# A nanobody against the archaeal UPF0179 protein DRN89_00065

The starting design was a 126-residue nanobody that sat mainly against the strands of DRN89_00065, using all three binding loops, CDR1 to CDR3. Every structure and outcome here was computed, and none was measured experimentally.

Target: MSEKKITTFVGEAQAIEGLTFVFVGKTTECDECKLKPVCIDNLEKGRVYRVVSVKDKVHSCPIHKDHVRLVEVEIAPIDVLIDPNLAYEGAIITFTPLLCHEERCKYYRYCHPPGLNPGEKCRIIKVKKKVQCPIDGVLMKATVIPQL

Starting design: QVQLQESGGGLVQAGGSLRLSCAASGSIYNINAMGWYRQAPGKEREFVAGITNIGSTKYADSVKGRFTISRDNAKNTVYLQMNSLKPEDTAVYYCAVSDGYPGDDYDFDLDAMDYWGQGTQVTVSS

The predicted pose of the binder on its target:
Amino acid sequence: MSEKKITTFVGEAQAIEGLTFVFVGKTTECDECKLKPVCIDNLEKGRVYRVVSVKDKVHSCPIHKDHVRLVEVEIAPIDVLIDPNLAYEGAIITFTPLLCHEERCKYYRYCHPPGLNPGEKCRIIKVKKKVQCPIDGVLMKATVIPQL
Amino acid sequence: QVQLQESGGGLVQAGGSLRLSCAASGSIYNINAMGWYRQAPGKEREFVAGITNIGSTKYADSVKGRFTISRDNAKNTVYLQMNSLKPEDTAVYYCAVSDGYPGDDYDFDLDAMDYWGQGTQVTVSS
């Protein structure tokens, strides 16, 4: 099922179909920019977006060296580790990862993913594979989309 | 559900060039990384070259300066331009992709790739 498309501007280096990015918010220069409603206000800080189309329209920007380019984005799917008993494609679950502090774990980013906070709902779009967590036992790697 | 189709392999003389292509299709949500791996007879599969969705590239030391990876995100296609080919480059070359977003810091470990192609033979004669 397709996600809602959002029109926004990104730097030319990010204007690539399929590219994903974390929206980190605005700078003070953006507060007075005429593009703010389309560039900043339409995105949620901390979410991961994926460029789904690149448009011809450009505009100058004090933040980007050259200019910004009009694109369409969607909230990007992200990989996470979840309870295997909840891992059904199409299911909506609450993301409840183990709060582990081992940053050198090769699975750390799947328990602390960008773009999804513990307690948020997400829809499972793909179930991938089981992994062994030395602390939490068998977990399931899955691709999810945050449900806002 | 995800299918990868490699093409461009074949027989070439040492010093020659080949260009491999790999097109990804099916239920692909977010191609984060695409890579090429190879396996010679009697050897383990090894990393050759990889490219992320933002265009960052990584190469095995044995191919640096001779091979160039590129991608066309609109077509979900990755290419490997192989120049100055050597007999030791003879192998089956496999395309692999990862979907989902773990971030930009990608090491191209074999375990990180979600989908694999069937392989295309490259043979470099002396």

Residues are numbered sequentially along each chain, without antibody conventions. CDR1 lay by the target's Arg50, Pro77 and Lys126, and CDR2 by its Leu19 and Thr20. CDR3 reached the target's helical Arg109 and formed salt bridges with its Lys126, Lys128 and Lys141. Each mutant was built on and compared with the current lead, the best design so far.

## CDR1 and the long CDR3 loop

The first mutant changed asparagine 30 to aspartate and aspartate 111 to glycine. Asn30 had rested on target Arg50 and Pro77, and Asp111 had a backbone hydrogen bond to target Lys129. The predicted effect was neutral, and neither swap was kept. The pose shifted, Asp30 had no steady partner, and Gly111 bonded to target Lys141. Packing gained elsewhere may have offset the losses.

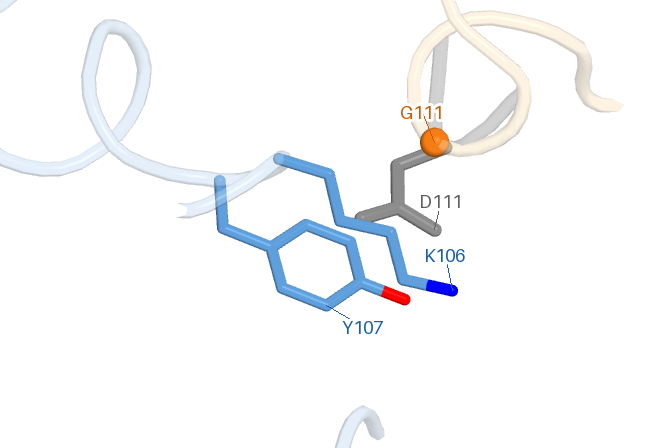
Aspartate 111 to glycine, with the old binder overlaid on the new pose: old side chain gray, new residue orange, target Lys106 and Tyr107 blue. Dashes in these pictures mark polar contacts in a single prediction; the description keeps to bonds found in a majority of the models.

Swapping proline 102 to glycine altered a residue with a backbone hydrogen bond to target Arg109. The calculation favored this mutant, which became the current lead. That bond remained, and binder Tyr101 gained backbone bonds with target Pro77 and Asp79. Removing proline's ring probably let the loop settle.

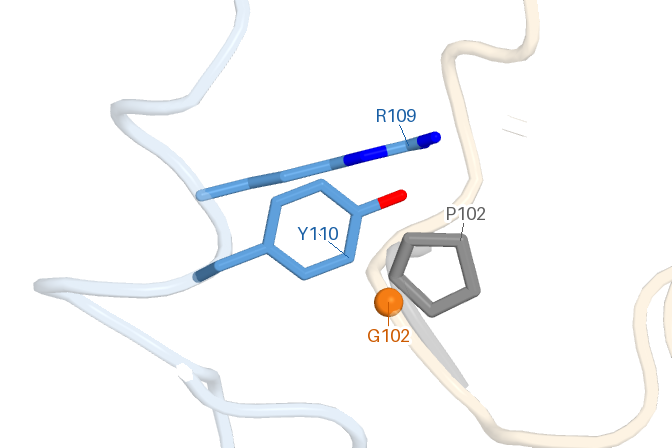
Proline 102 to glycine, beside target Arg109 and Tyr110.

Next came glycine 100 to asparagine, where the glycine had grazed target Pro77, Asp79 and Lys128. The predicted effect was negative. Asn100 hydrogen-bonded to Asp79, but other bonds to target Arg50, Thr20 and Pro77 disappeared, suggesting that this version of the loop accommodated the side chain poorly.

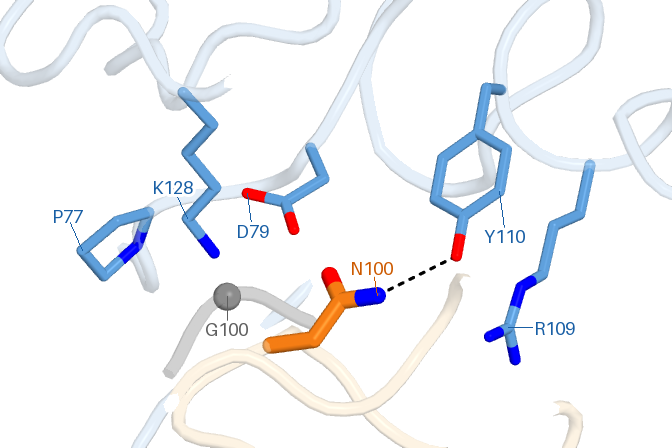
Glycine 100 to asparagine, near target Pro77, Asp79 and Lys128.

Glycine 102 to valine was paired with methionine 113 to leucine. The old residues had backbone bonds to target Arg109 and Lys129, respectively. By the model, this mutant was more likely to bind, and both swaps were kept. Val102 retained its bond and nestled against target Arg109 and Tyr110, while Leu113 only brushed Lys129. The added packing may have helped, though neither swap was tested alone.

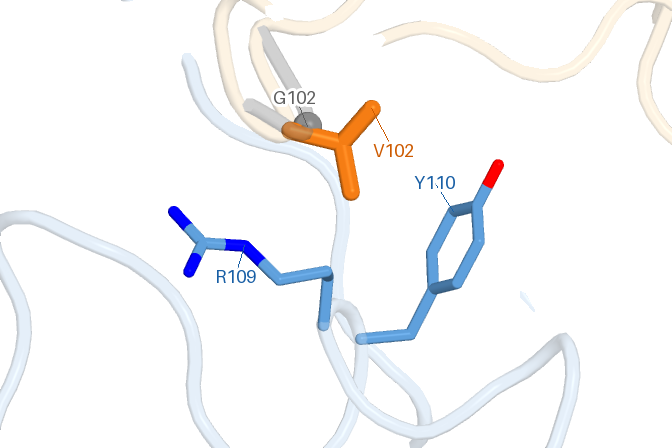
Glycine 102 to valine, with target Arg109 and Tyr110.

## Around the target's Lys126 and Thr20

Serine 27 to alanine came with isoleucine 28 to tyrosine. Ser27 had a backbone bond to target Lys126, which Ile28 skimmed. The pair was disfavored by the calculation. Neither new residue held a steady contact, and hydrogen bonds to target Thr20 were lost, perhaps because CDR1 sat differently.

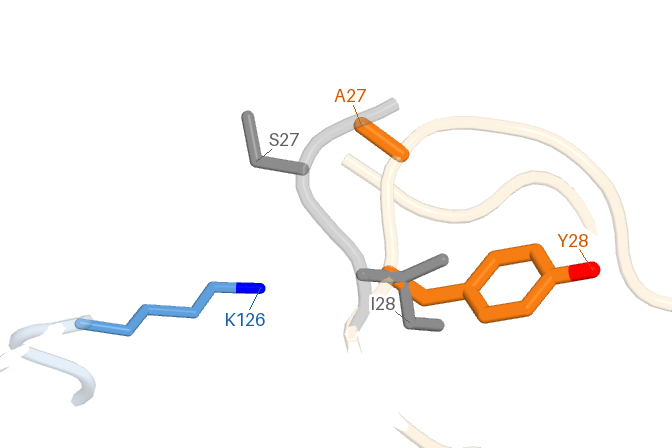
Serine 27 to alanine and isoleucine 28 to tyrosine, near target Lys126.

Changing aspartate 99 to glutamate lengthened a side chain that formed salt bridges with target Lys126 and Lys128. The model rated binding less likely. Glu99 kept the bridge to Lys126 but had only a backbone bond to Lys128, so the longer acid apparently fitted less well in this setting.

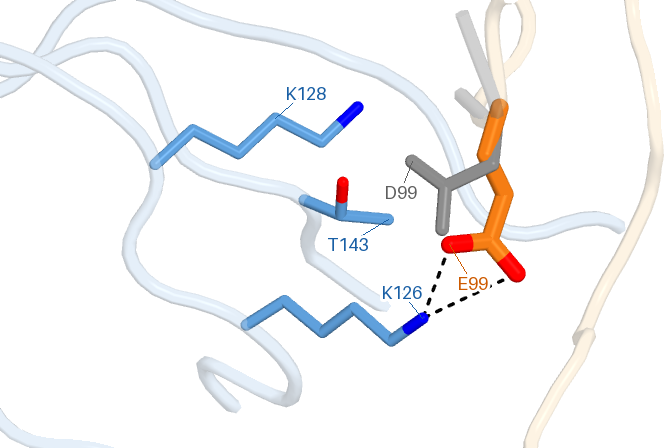
Aspartate 99 to glutamate, with target Lys126, Lys128 and Thr143.

Another mutant combined isoleucine 54 to tyrosine with tyrosine 115 to leucine. Ile54 had lightly touched target Thr20, and Tyr115 the target's Lys126 and Lys128. The predicted effect was strongly negative. The nanobody could not be placed reliably, leaving no contacts to explain the result or implicate either swap.

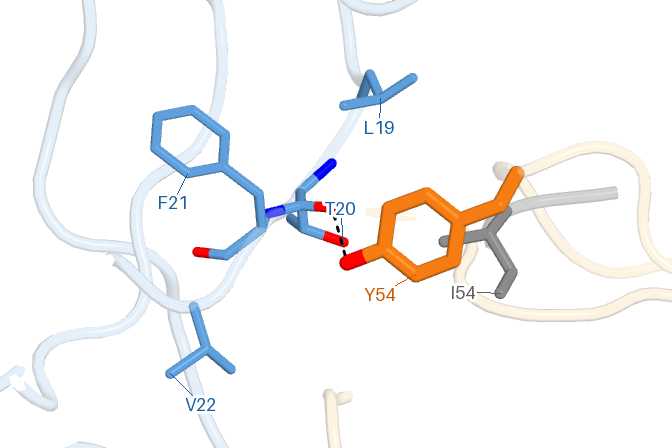
Isoleucine 54 to tyrosine, with target Leu19, Thr20, Phe21 and Val22.

## CDR3 between the target's helix and strands

Alanine 112 to leucine enlarged a residue with a backbone bond to target Lys141. The predicted effect was positive, and Leu112 joined the current lead. It kept that bond and lay against target Lys106, Tyr107 and Tyr110, probably covering nonpolar surface beyond alanine's reach.

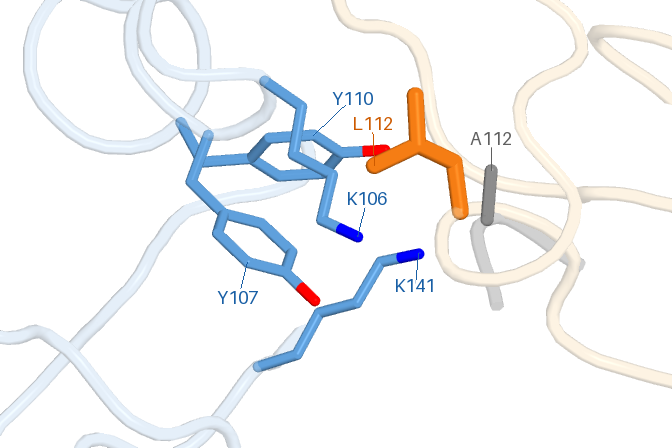
Alanine 112 to leucine, among target Lys106, Tyr107, Tyr110 and Lys141.

Glycine 103 to serine added a side chain where the loop grazed target Pro114. The calculation disfavored it. Ser103 hydrogen-bonded to target Arg109, but bonds to target Thr20 and Asp79 were lost, seemingly a poor trade.

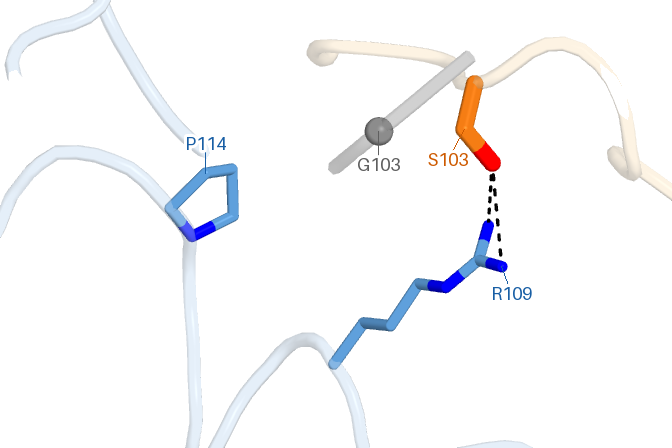
Glycine 103 to serine, near target Arg109 and Pro114.

Asparagine 30 to serine was then tried with aspartate 99 to glutamate. Asn30 had leaned on target Arg50, while Asp99 bridged target Lys126 and Lys128. By the model, binding was about equally likely, so the current lead stood. Ser30 met target Pro77, and Glu99 again bridged only Lys126. New packing, including binder Asn53 against target Thr20, may have compensated.

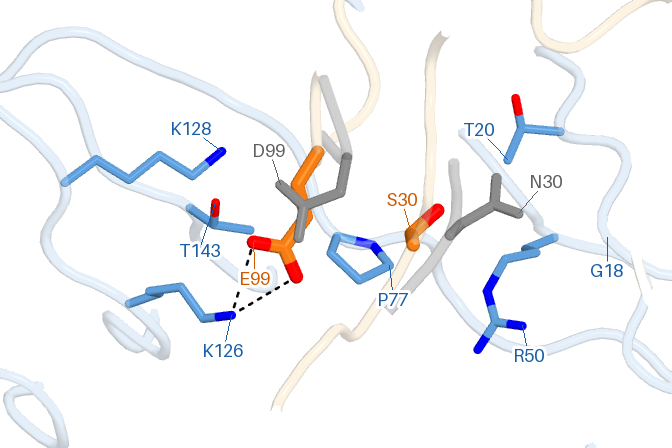
Asparagine 30 to serine and aspartate 99 to glutamate, with target Arg50, Pro77, Lys126 and Lys128.

Swapping tyrosine 101 to glycine removed a ring that lay on target Thr20, Val48 and Pro114. This was heavily disfavored by the calculation. Gly101 made only a backbone bond, to target Pro77 in place of Asp79, and binder Val102 left target Tyr110. Losing the ring's broad surface was the likely cost.

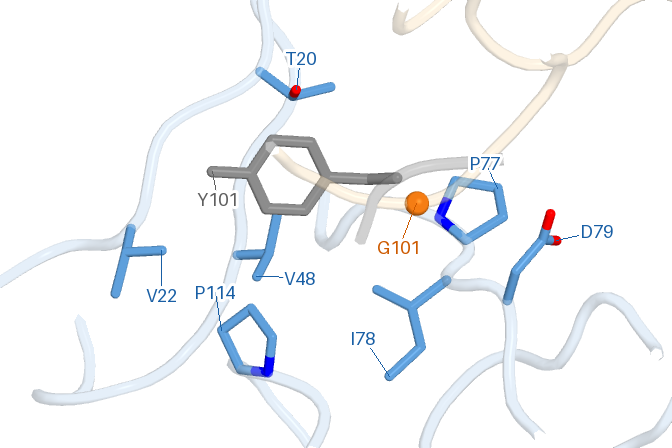
Tyrosine 101 to glycine, with target Thr20, Val48, Pro77 and Pro114.

Aspartate 107 to glutamate accompanied leucine 112 to tryptophan. Asp107 had brushed target Lys106, while Leu112 covered target Lys106, Tyr107 and Tyr110. The predicted effect was negative. Glu107 found no steady partner, Trp112 moved to target Arg109, and binder Asp109 and Asp111 lost contacts with Lys106. Tryptophan may have been too bulky, though the swaps were not separated.

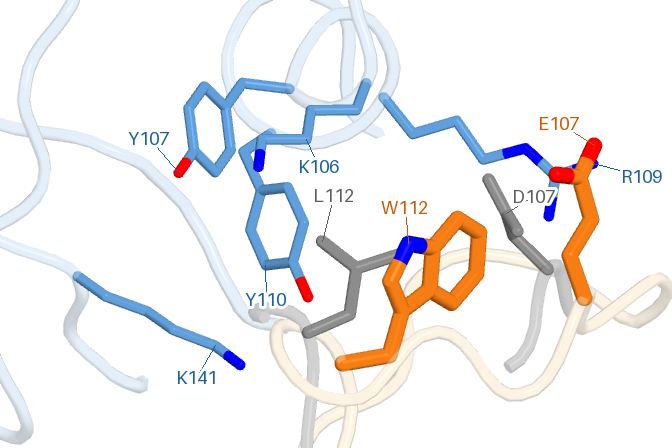
Aspartate 107 to glutamate and leucine 112 to tryptophan, near target Lys106, Tyr107, Arg109 and Tyr110.

Aspartate 99 to glutamate and glycine 100 to asparagine were next combined. Asp99 had bridged target Lys126 and Lys128, and Gly100 had skimmed target Asp79 and Lys128. The calculation favored the pair, and both were carried forward. Glu99 now bridged both lysines. Asn100 fitted against target Pro77, Ile78 and Asp79, hydrogen-bonding to Asp79 and target Thr143, while binder Tyr101 moved onto target Arg109 and Tyr110. Each swap had been disfavored alone, so together they probably supported a different loop arrangement. The single swaps were made on earlier leads, however, so intervening changes may also have mattered.

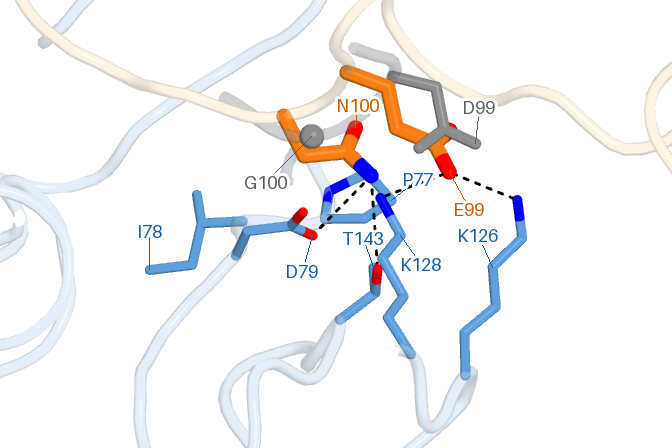
Aspartate 99 to glutamate and glycine 100 to asparagine, with target Asp79, Lys126, Lys128 and Thr143.

Aspartate 105 to glycine changed a residue that formed a salt bridge with target Arg109. This mutant was less likely to bind, by the model. Gly105 made no lasting contact and nothing else was lost, suggesting that the charge pair was useful.

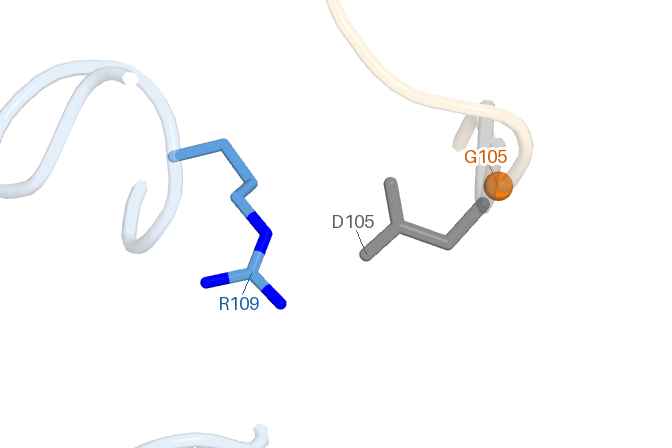
Aspartate 105 to glycine, beside target Arg109.

## CDR1 by the target's Pro77 and Ile125

Tyrosine 29 to asparagine replaced a ring resting on target Pro77, Ile125 and Lys126. The swap was disfavored by the calculation. Asn29 only grazed that patch, probably being too small and polar to cover it.

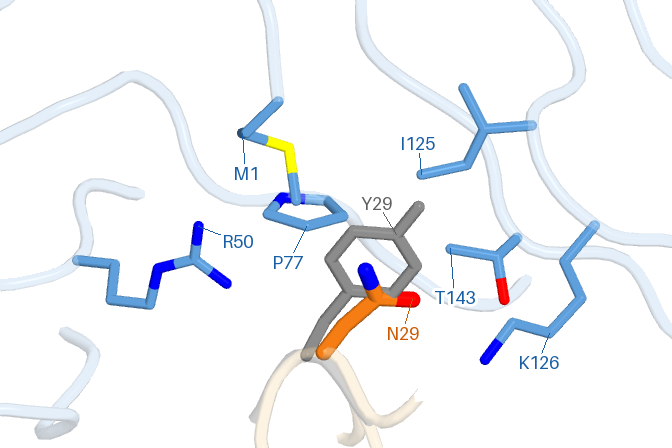
Tyrosine 29 to asparagine, with target Pro77, Ile125 and Lys126.

Tyrosine 29 to leucine, at the same patch, was coupled with aspartate 105 to glutamate, at the bridge to target Arg109. The predicted effect was negative. Leu29 met target Ile125, Lys126 and Thr143 but no longer covered Pro77, and Glu105 lost the bridge. Either loss could have been responsible.

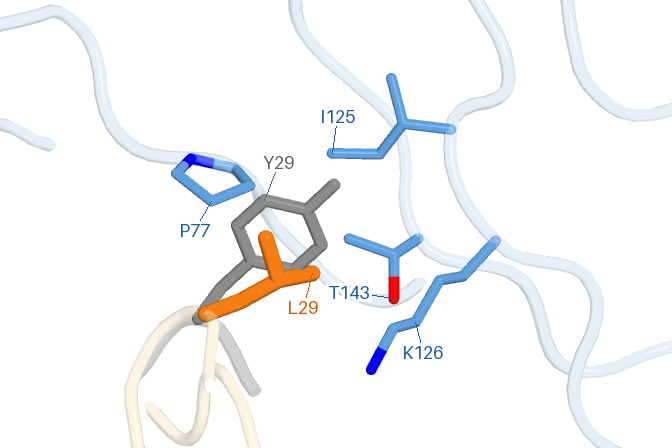
Tyrosine 29 to leucine, with target Pro77, Ile125, Lys126 and Thr143.

Tyrosine 29 to arginine came with leucine 112 to glutamine. Tyr29 had covered its usual patch, and Leu112 the target's Lys106 and Tyr107. The model rated binding far less likely. Arg29 merely brushed target Arg50, while Gln112 hydrogen-bonded to target Tyr110 and the Lys106 backbone. Polar contacts apparently could not replace the packing lost at both sites.

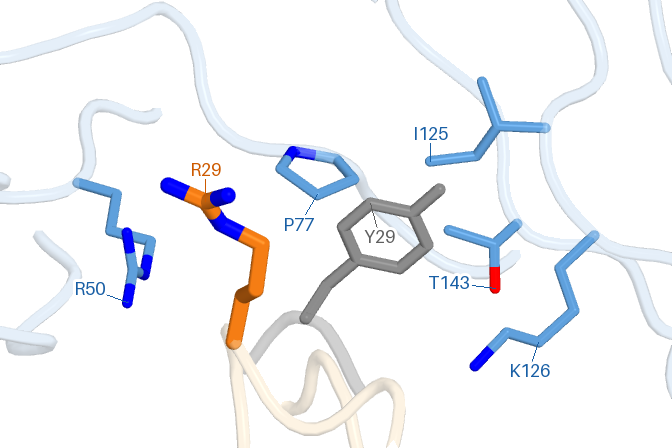
Tyrosine 29 to arginine, with target Arg50, Pro77, Ile125 and Lys126.

## The whole interface

The best design carried Glu99, Asn100, Val102, Leu112 and Leu113, all in CDR3. The calculation strongly favored it over the start, with moderate confidence in its interface.

Best design: QVQLQESGGGLVQAGGSLRLSCAASGSIYNINAMGWYRQAPGKEREFVAGITNIGSTKYADSVKGRFTISRDNAKNTVYLQMNSLKPEDTAVYYCAVSENYVGDDYDFDLDLLDYWGQGTQVTVSS

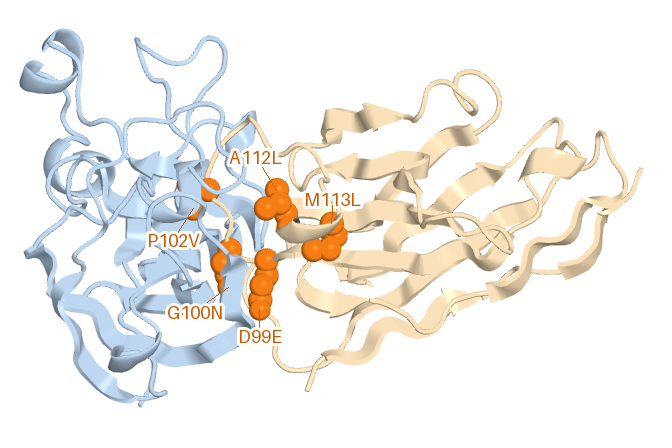
The final complex, with the target pale blue, the binder pale orange and side chains changed from the start as orange spheres.

The predictions favored acidic binder residues facing the target's basic ones: Glu99 at Lys126 and Lys128, and Asp105 at Arg109. The binder's Asp109, Asp111 and Asp114 supplied further salt bridges, though none was tested alone. Glu99 was favored in company with Asn100, which bonded to target Asp79.

They also favored well-fitted packing: tyrosines at binder positions 29 and 101, a compact valine at 102 that ended up against target Val48, Ile78 and Pro114, and a medium-sized leucine at 112.

By the model, the changes to avoid were replacing either of those tyrosines, altering Asp105, or putting serine at 103. Mutants with a very bulky or polar residue at 112 were also disfavored, as were the paired swaps at 27 and 28 and at 54 and 115, though no single swap could be blamed in those cases.